# An antibody Fv against the CS domain of mouse NudC domain-containing protein 2

The binder covers a patch of strands on the CS domain of mouse NudC domain-containing protein 2, together with neighboring loops. This surface combines small residues that a ring can lie against with exposed basic and polar side chains.

Target sequence: CGTPWGQWYQTLEEVFIEVQVPPGTRAQDIQCGLQSRHVALAVGGREILKGKLFDSTIADEGTWTLEDRKMVRIVLTKTKRDAANCWTSLL

Starting Fv: VH: QITLKESGPTLVKPTQTLTLTCTFSGFSLSTDKVDVSWIRQPPGKALEWLASIHDNDRKTYNPSLKSRLTVTKDTSKNQVVLTMTNMDPVDTATYYCAREDTTGLDYWGQGTLVTVSS VL: DIQMTQSPSSLSTSVGDRVTITCRASQDVFRWLAWYQQKPGKAPKLLIYDASTLQSGVASRFSGSGSGTDFTFTISSLQPEDVATYFCQQGKGDPFTFGQGTKLEIK

Numbering is sequential along each chain, not by an antibody scheme, and binder residues are marked VH or VL. Every structure and outcome here is a computed view of the interface, not a laboratory measurement.

At the start, VL Phe30 and VL Trp32 rest on the strands around target Gly33. VH Asp35, VH Asp55 and VL Asp50 form salt bridges with target Lys52, Arg37 and Lys50, respectively. Each mutant is made from the best design so far and compared with it.

## CDR-L3 and CDR-H2

On the matter of VL G91N, predicted binding is essentially unaffected. VL Gly91, in CDR-L3, hydrogen bonds to target Gln35 through its backbone. Asparagine could offer the same backbone atoms, which may explain the tolerance, although its placement is uncertain. The starting design stays.

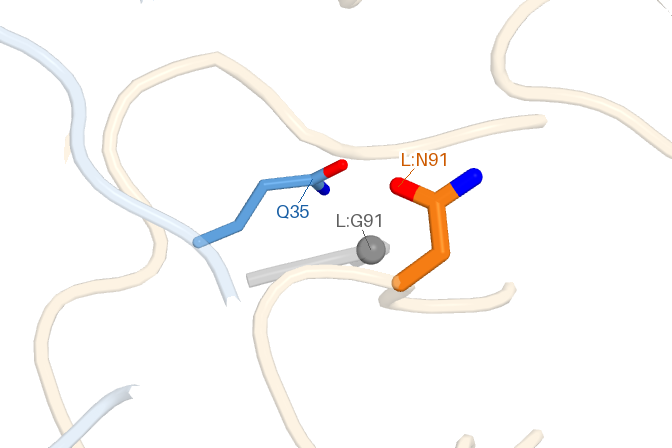
VL G91N beside target Gln35, with the old side chain in gray, the new one in orange and the target's residues in blue. Dashes in these pictures mark polar contacts in a single prediction; some don't hold up in repeat predictions, and the text doesn't count them.

Swap in VH N56Y and the Fv ends up a weaker binder in the prediction. VH Asn56, in CDR-H2, hydrogen bonds to target Asp55. The tyrosine cannot be placed reliably, but its ring is plausibly too bulky for a site that accommodates a short amide. Asparagine remains.

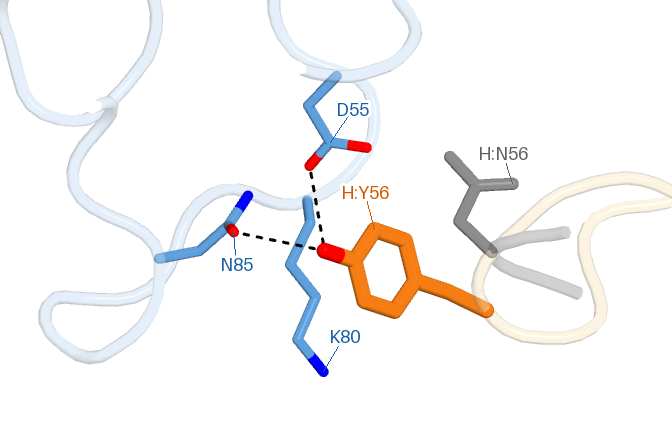
VH N56Y near target Asp55, Lys80 and Asn85, with the old binder laid onto the new pose.

## The target's lysines, strand face and neighboring loops

Carrying VH D35Y and VL D50E, the binder is expected to attach less firmly, and the pair is dropped. The original aspartates, in CDR-H1 and CDR-L2, pair with target Lys52 and Lys50, respectively. Tyrosine removes a charge, while glutamate moves one farther from the backbone. The new contacts are unresolved, and either mutation could be responsible.

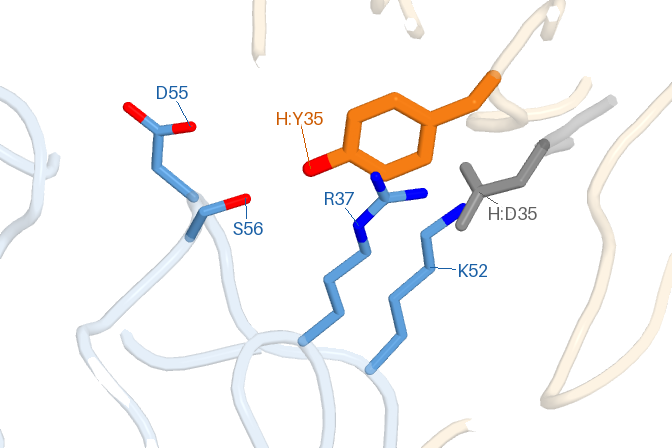
VH D35Y with target Arg37, Lys52, Asp55 and Ser56.

For VL W32S, predicted affinity is diminished versus the best design so far. VL Trp32, in CDR-L1, spreads across target Gly33, Gln35, His38, Val39 and Ala40. No dependable geometry emerges for serine, but so small a side chain presumably leaves much of that surface uncovered. The mutation is discarded.

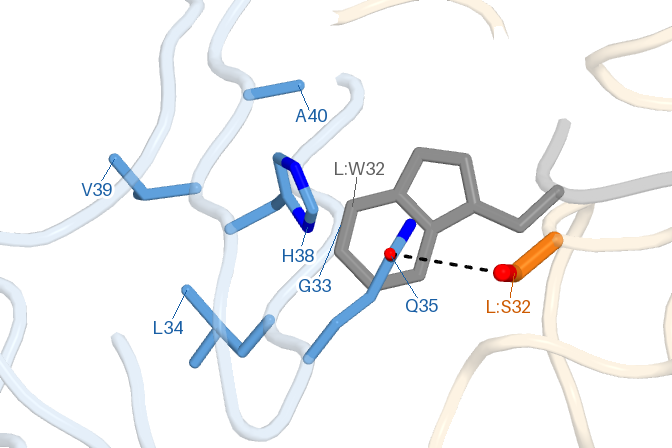
VL W32S against target Gly33, Gln35, His38 and Ala40.

When VH N56E and VH R58Q are made together, modelled binding suffers. In CDR-H2, VH Asn56 bonds to target Asp55, and VH Arg58 leans on target Ser56 and Thr79. A longer acid may fit poorly near target Asp55, but the new arrangement is unclear and the mutations cannot be judged separately. Neither is kept.

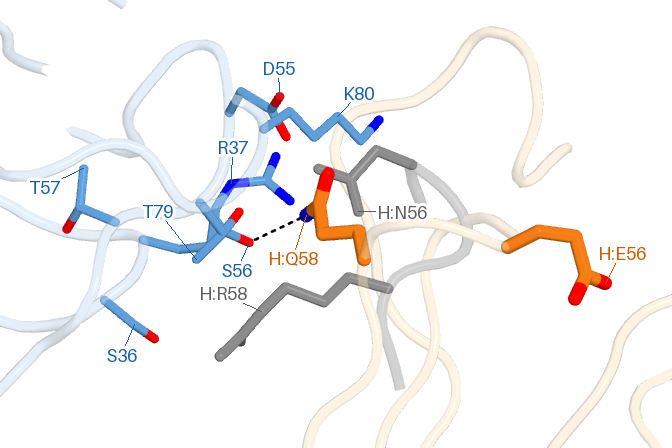
VH N56E and VH R58Q among target Arg37, Asp55, Ser56, Thr79 and Lys80.

Swap in VH D35E and the result is a weaker predicted binder, so aspartate stays. The salt bridge from VH Asp35 to target Lys52 is chemically possible for glutamate too, though the model cannot say whether it forms. Since the charge is unchanged, the extra methylene suggests that reach matters here.

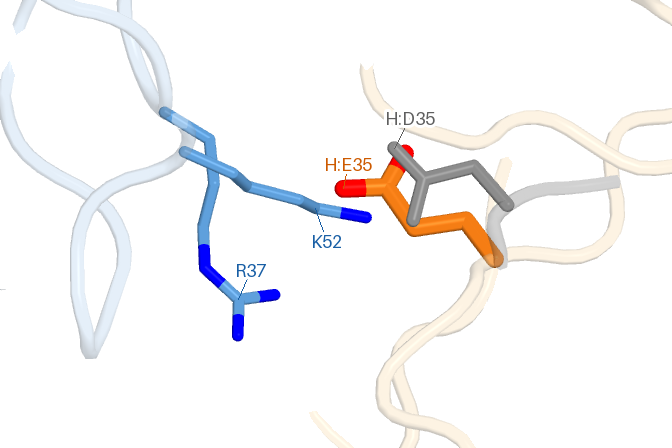
VH D35E near target Arg37 and Lys52.

Carrying VL W32Y, the Fv is predicted to hold the target less firmly and is set aside. Tyrosine keeps an aromatic ring, but its position is not well defined. Its smaller ring probably cannot match the indole's coverage of the strands bearing target Gly33 and His38.

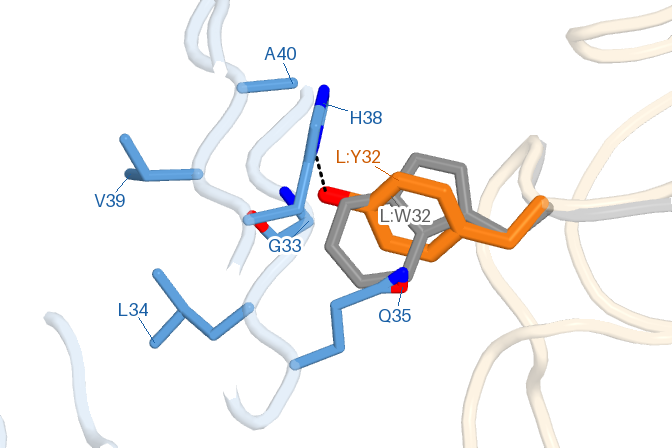
VL W32Y over target Gly33, Gln35, His38 and Val39.

With VH V34K, computed affinity stays about level with the best design so far. VH Val34, in CDR-H1, only grazes target Lys52, so there may be little to lose. Where the new lysine settles is unknown, and its charge brings no evident penalty or benefit. Valine is retained.

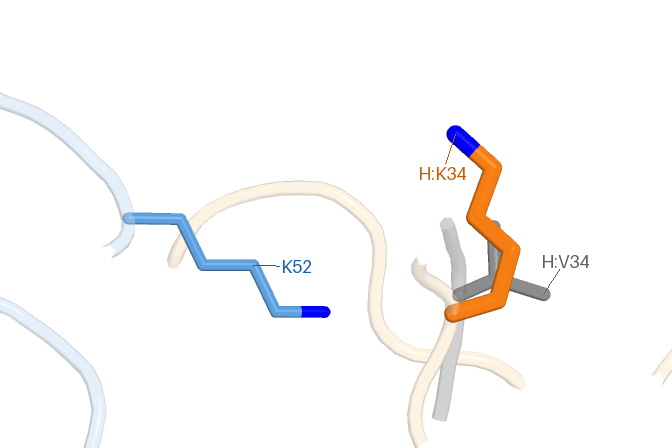
VH V34K beside target Lys52.

As for VL W32F, predicted binding suffers, and tryptophan stays. Phenylalanine has no trustworthy placement on the strand face that the indole covers. Since it falls short as tyrosine does, the tyrosine hydroxyl is unlikely to be the whole problem, and the size or shape of the fused rings seems to matter.

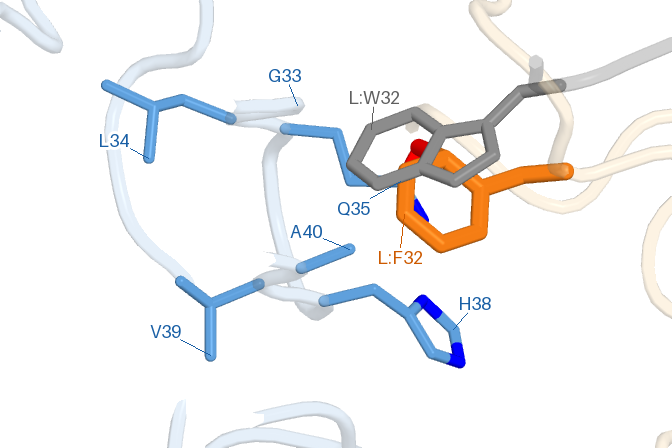
VL W32F with target Gly33, Leu34, Gln35 and His38.

Swap in VH R58N and the Fv ends up a stronger predicted binder, becoming the best design so far. Whereas arginine rests against target Ser56 and Thr79, asparagine only brushes them. Elsewhere, VH Lys33 gains a hydrogen bond to the backbone of target Leu91, and VH Asp35 gains a salt bridge with target Arg37. Removing a long, positive side chain may let VH settle better against this basic surface.

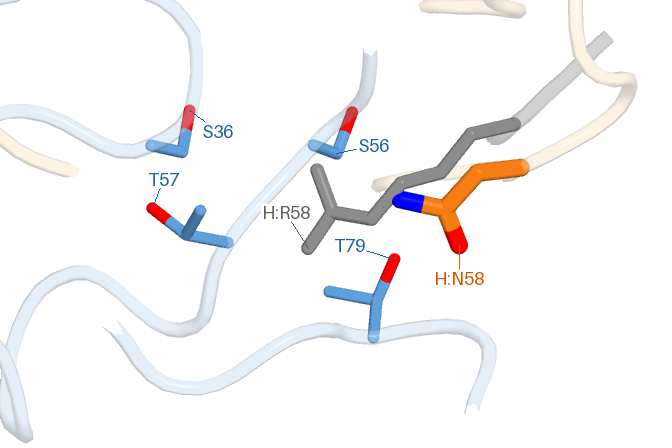
VH R58N near target Ser36, Ser56, Thr57 and Thr79.

Carrying VL W32D, the binder is expected to attach far less firmly. In the best design so far, VL Trp32 covers target Gly33, Leu34, Gln35, His38 and Val39. The aspartate's contacts are undetermined, but it likely gives up that packing and adds a charge that is costly to shield from water. It is not adopted.

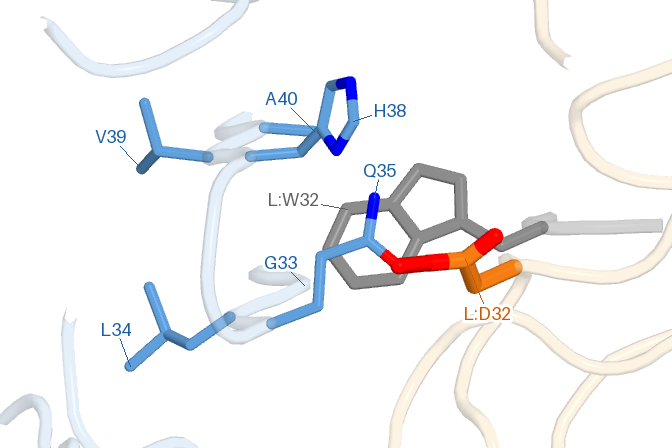
VL W32D against target Gly33, Leu34, Gln35, His38 and Val39.

## Around target Asp55 and Asp60

For VH N56D, predicted affinity is roughly retained. VH Asn56 hydrogen bonds to target Asp55 and, through its own backbone, to target Lys80. Aspartate keeps the backbone bond, forms a salt bridge with target Arg37 and bonds to target Ser56, but sits near the like charge of target Asp55.

Elsewhere, VH Asp55 gains a salt bridge with target Lys52, while VH Asp35 loses its bridge to target Arg37. VH Lys33 lets go of target Leu91 and approaches the positive target Arg37. These and other shifts appear to cancel, and asparagine stays.

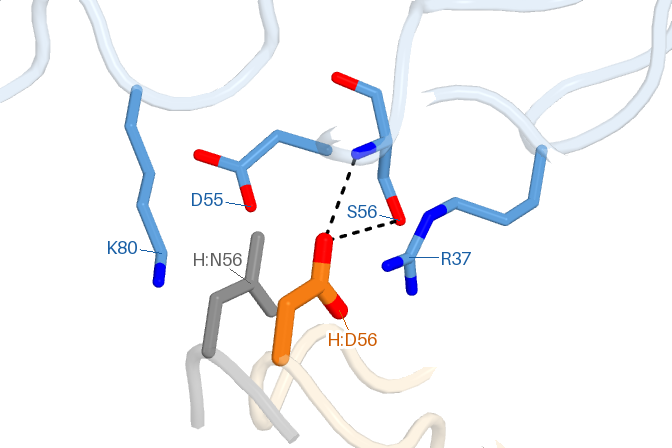
VH N56D among target Arg37, Asp55, Ser56 and Lys80.

On the matter of VL G93N, modelled binding improves. VL Gly93, in CDR-L3, has no consistent contact with the target, whereas asparagine hydrogen bonds to target Asp60 in a helical segment. An amide can donate to a carboxylate, so the gain plausibly comes from reaching a new partner. The mutation joins VH R58N in the best design so far.

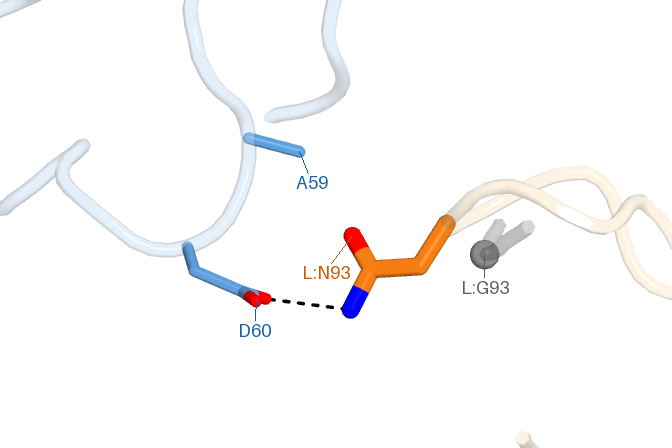
VL G93N beside target Ala59 and Asp60.

## The basic patch of target Arg37, Lys50 and Lys52

Swap in VH E100Q and the Fv is predicted to bind much like the best design so far. VH Glu100, in CDR-H3, bonds through its backbone to target Lys52, while glutamine makes no lasting contact. VH His54 also loses its hold on target Arg37, VH Lys33 gains a bond to the backbone of target Phe54, and some like charges draw closer. These changes do not readily explain the even outcome. Glutamate stays.

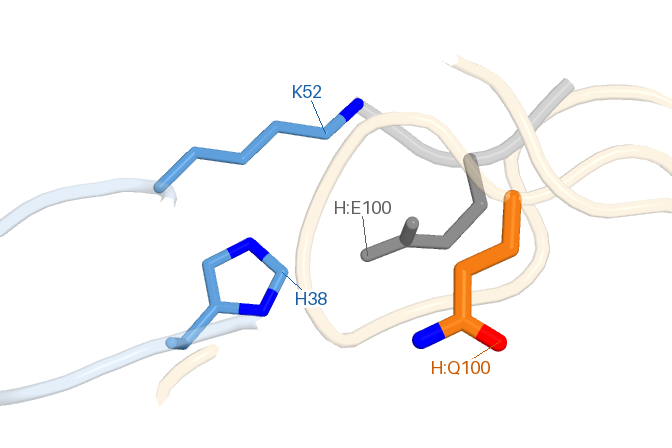
VH E100Q near target His38 and Lys52.

Carrying VH K33Y and VH E100H, the binder is expected to attach much less firmly, and both are dropped. VH Lys33, in CDR-H1, lies against target Lys52 and bonds to the backbones of target Lys52 and Leu91. The backbone of VH Glu100 also engages target Lys52. Rings might disrupt this network, but neither is placed with confidence, and their effects cannot be separated.

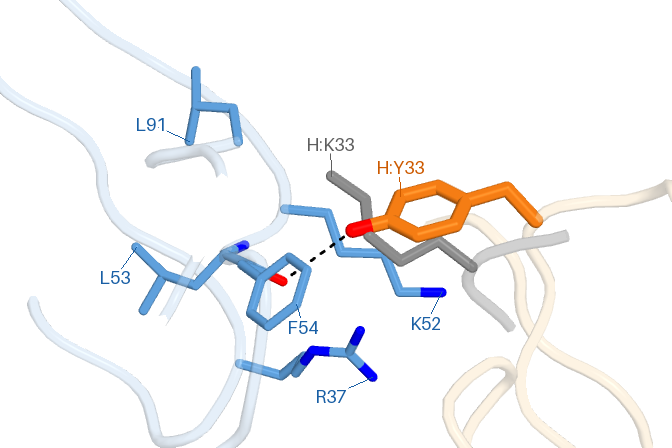
VH K33Y with target Arg37, Lys52, Phe54 and Leu91.

With VH H54Q and VH T102R, predicted affinity is improved over the best design so far, and both are carried forward. In CDR-H2, glutamine preserves the histidine's hydrogen bond to target Arg37 without its packing. In CDR-H3, threonine only skims target His38, and arginine finds no steady partner.

Meanwhile, VH Asp55 gains a salt bridge with target Lys52, against which VH Lys33 no longer packs. VL Trp32 trades target Val39 and Ala40 for Leu34. A small reseating of the Fv may underlie the gain, but neither mutation can be credited alone.

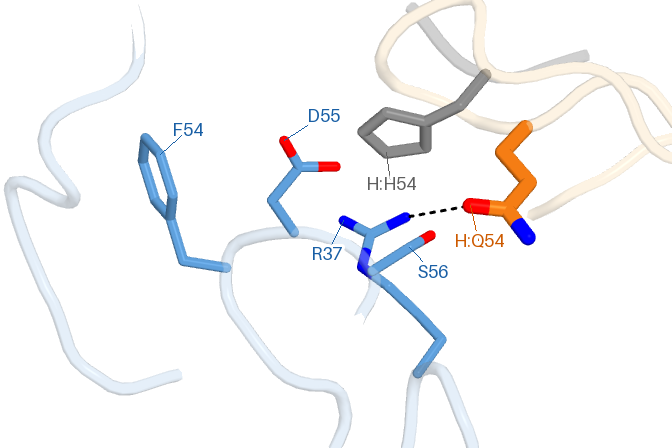
VH H54Q among target Arg37, Phe54, Asp55 and Ser56.

When VH D55T is combined with VL D50W, predicted binding suffers greatly. VH Asp55 bridges target Arg37 and Lys52, and VL Asp50 pairs with target Lys50. The mutant's geometry is uncertain, but neither neutral replacement can form a salt bridge, and tryptophan adds bulk. Lost charge pairing is a likely cause, with each mutation's share unknown. Neither is kept.

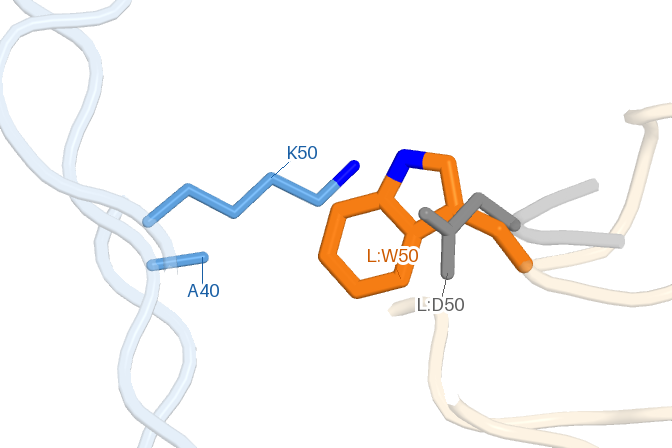
VL D50W near target Ala40 and Lys50.

## The whole interface

The best design overall carries VH H54Q, VH R58N, VH T102R and VL G93N. It is predicted to bind far better than the starting Fv, with moderate confidence in the modelled interface.

Final Fv: VH: QITLKESGPTLVKPTQTLTLTCTFSGFSLSTDKVDVSWIRQPPGKALEWLASIQDNDNKTYNPSLKSRLTVTKDTSKNQVVLTMTNMDPVDTATYYCAREDRTGLDYWGQGTLVTVSS VL: DIQMTQSPSSLSTSVGDRVTITCRASQDVFRWLAWYQQKPGKAPKLLIYDASTLQSGVASRFSGSGSGTDFTFTISSLQPEDVATYFCQQGKNDPFTFGQGTKLEIK

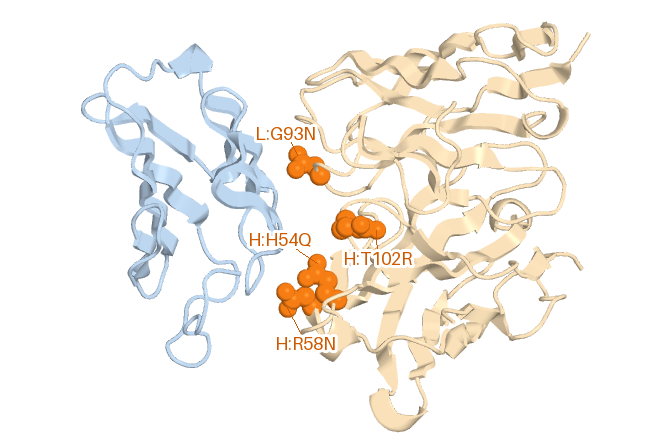
The final complex, with the target in pale blue, the binder in pale orange and the side chains that differ from the start as orange spheres.

On the strand face around target Gly33, the predictions favor tryptophan at VL 32 over serine, aspartate and the smaller aromatics. VL Phe30 and VH Thr103 add packing nearby, though neither is tested by mutation. Opposite target Arg37, Lys50 and Lys52, the favored design keeps aspartates at VH 35, VH 55 and VL 50. Even glutamate is disfavored at VH 35, while the evidence for the other positions comes from paired mutations.

Elsewhere the predictions favor modest polar side chains. In the final model, VH Gln54 bonds to target Arg37, VH Asn56 to target Asp55, and VH Asn58 to target Asp55, Ser56 and Lys80. Aspartate is also tolerated at VH 56. Asparagine is preferred to glycine at VL 93, although its bond to target Asp60 is not among the final contacts.

The predictions argue against shrinking VL Trp32, stripping the acids that face the basic patch, placing tyrosine at VH 56, or combining VH K33Y with VH E100H. Overall they favor a broad ring on the strands, short acids at the basic residues, and amides along the polar loops.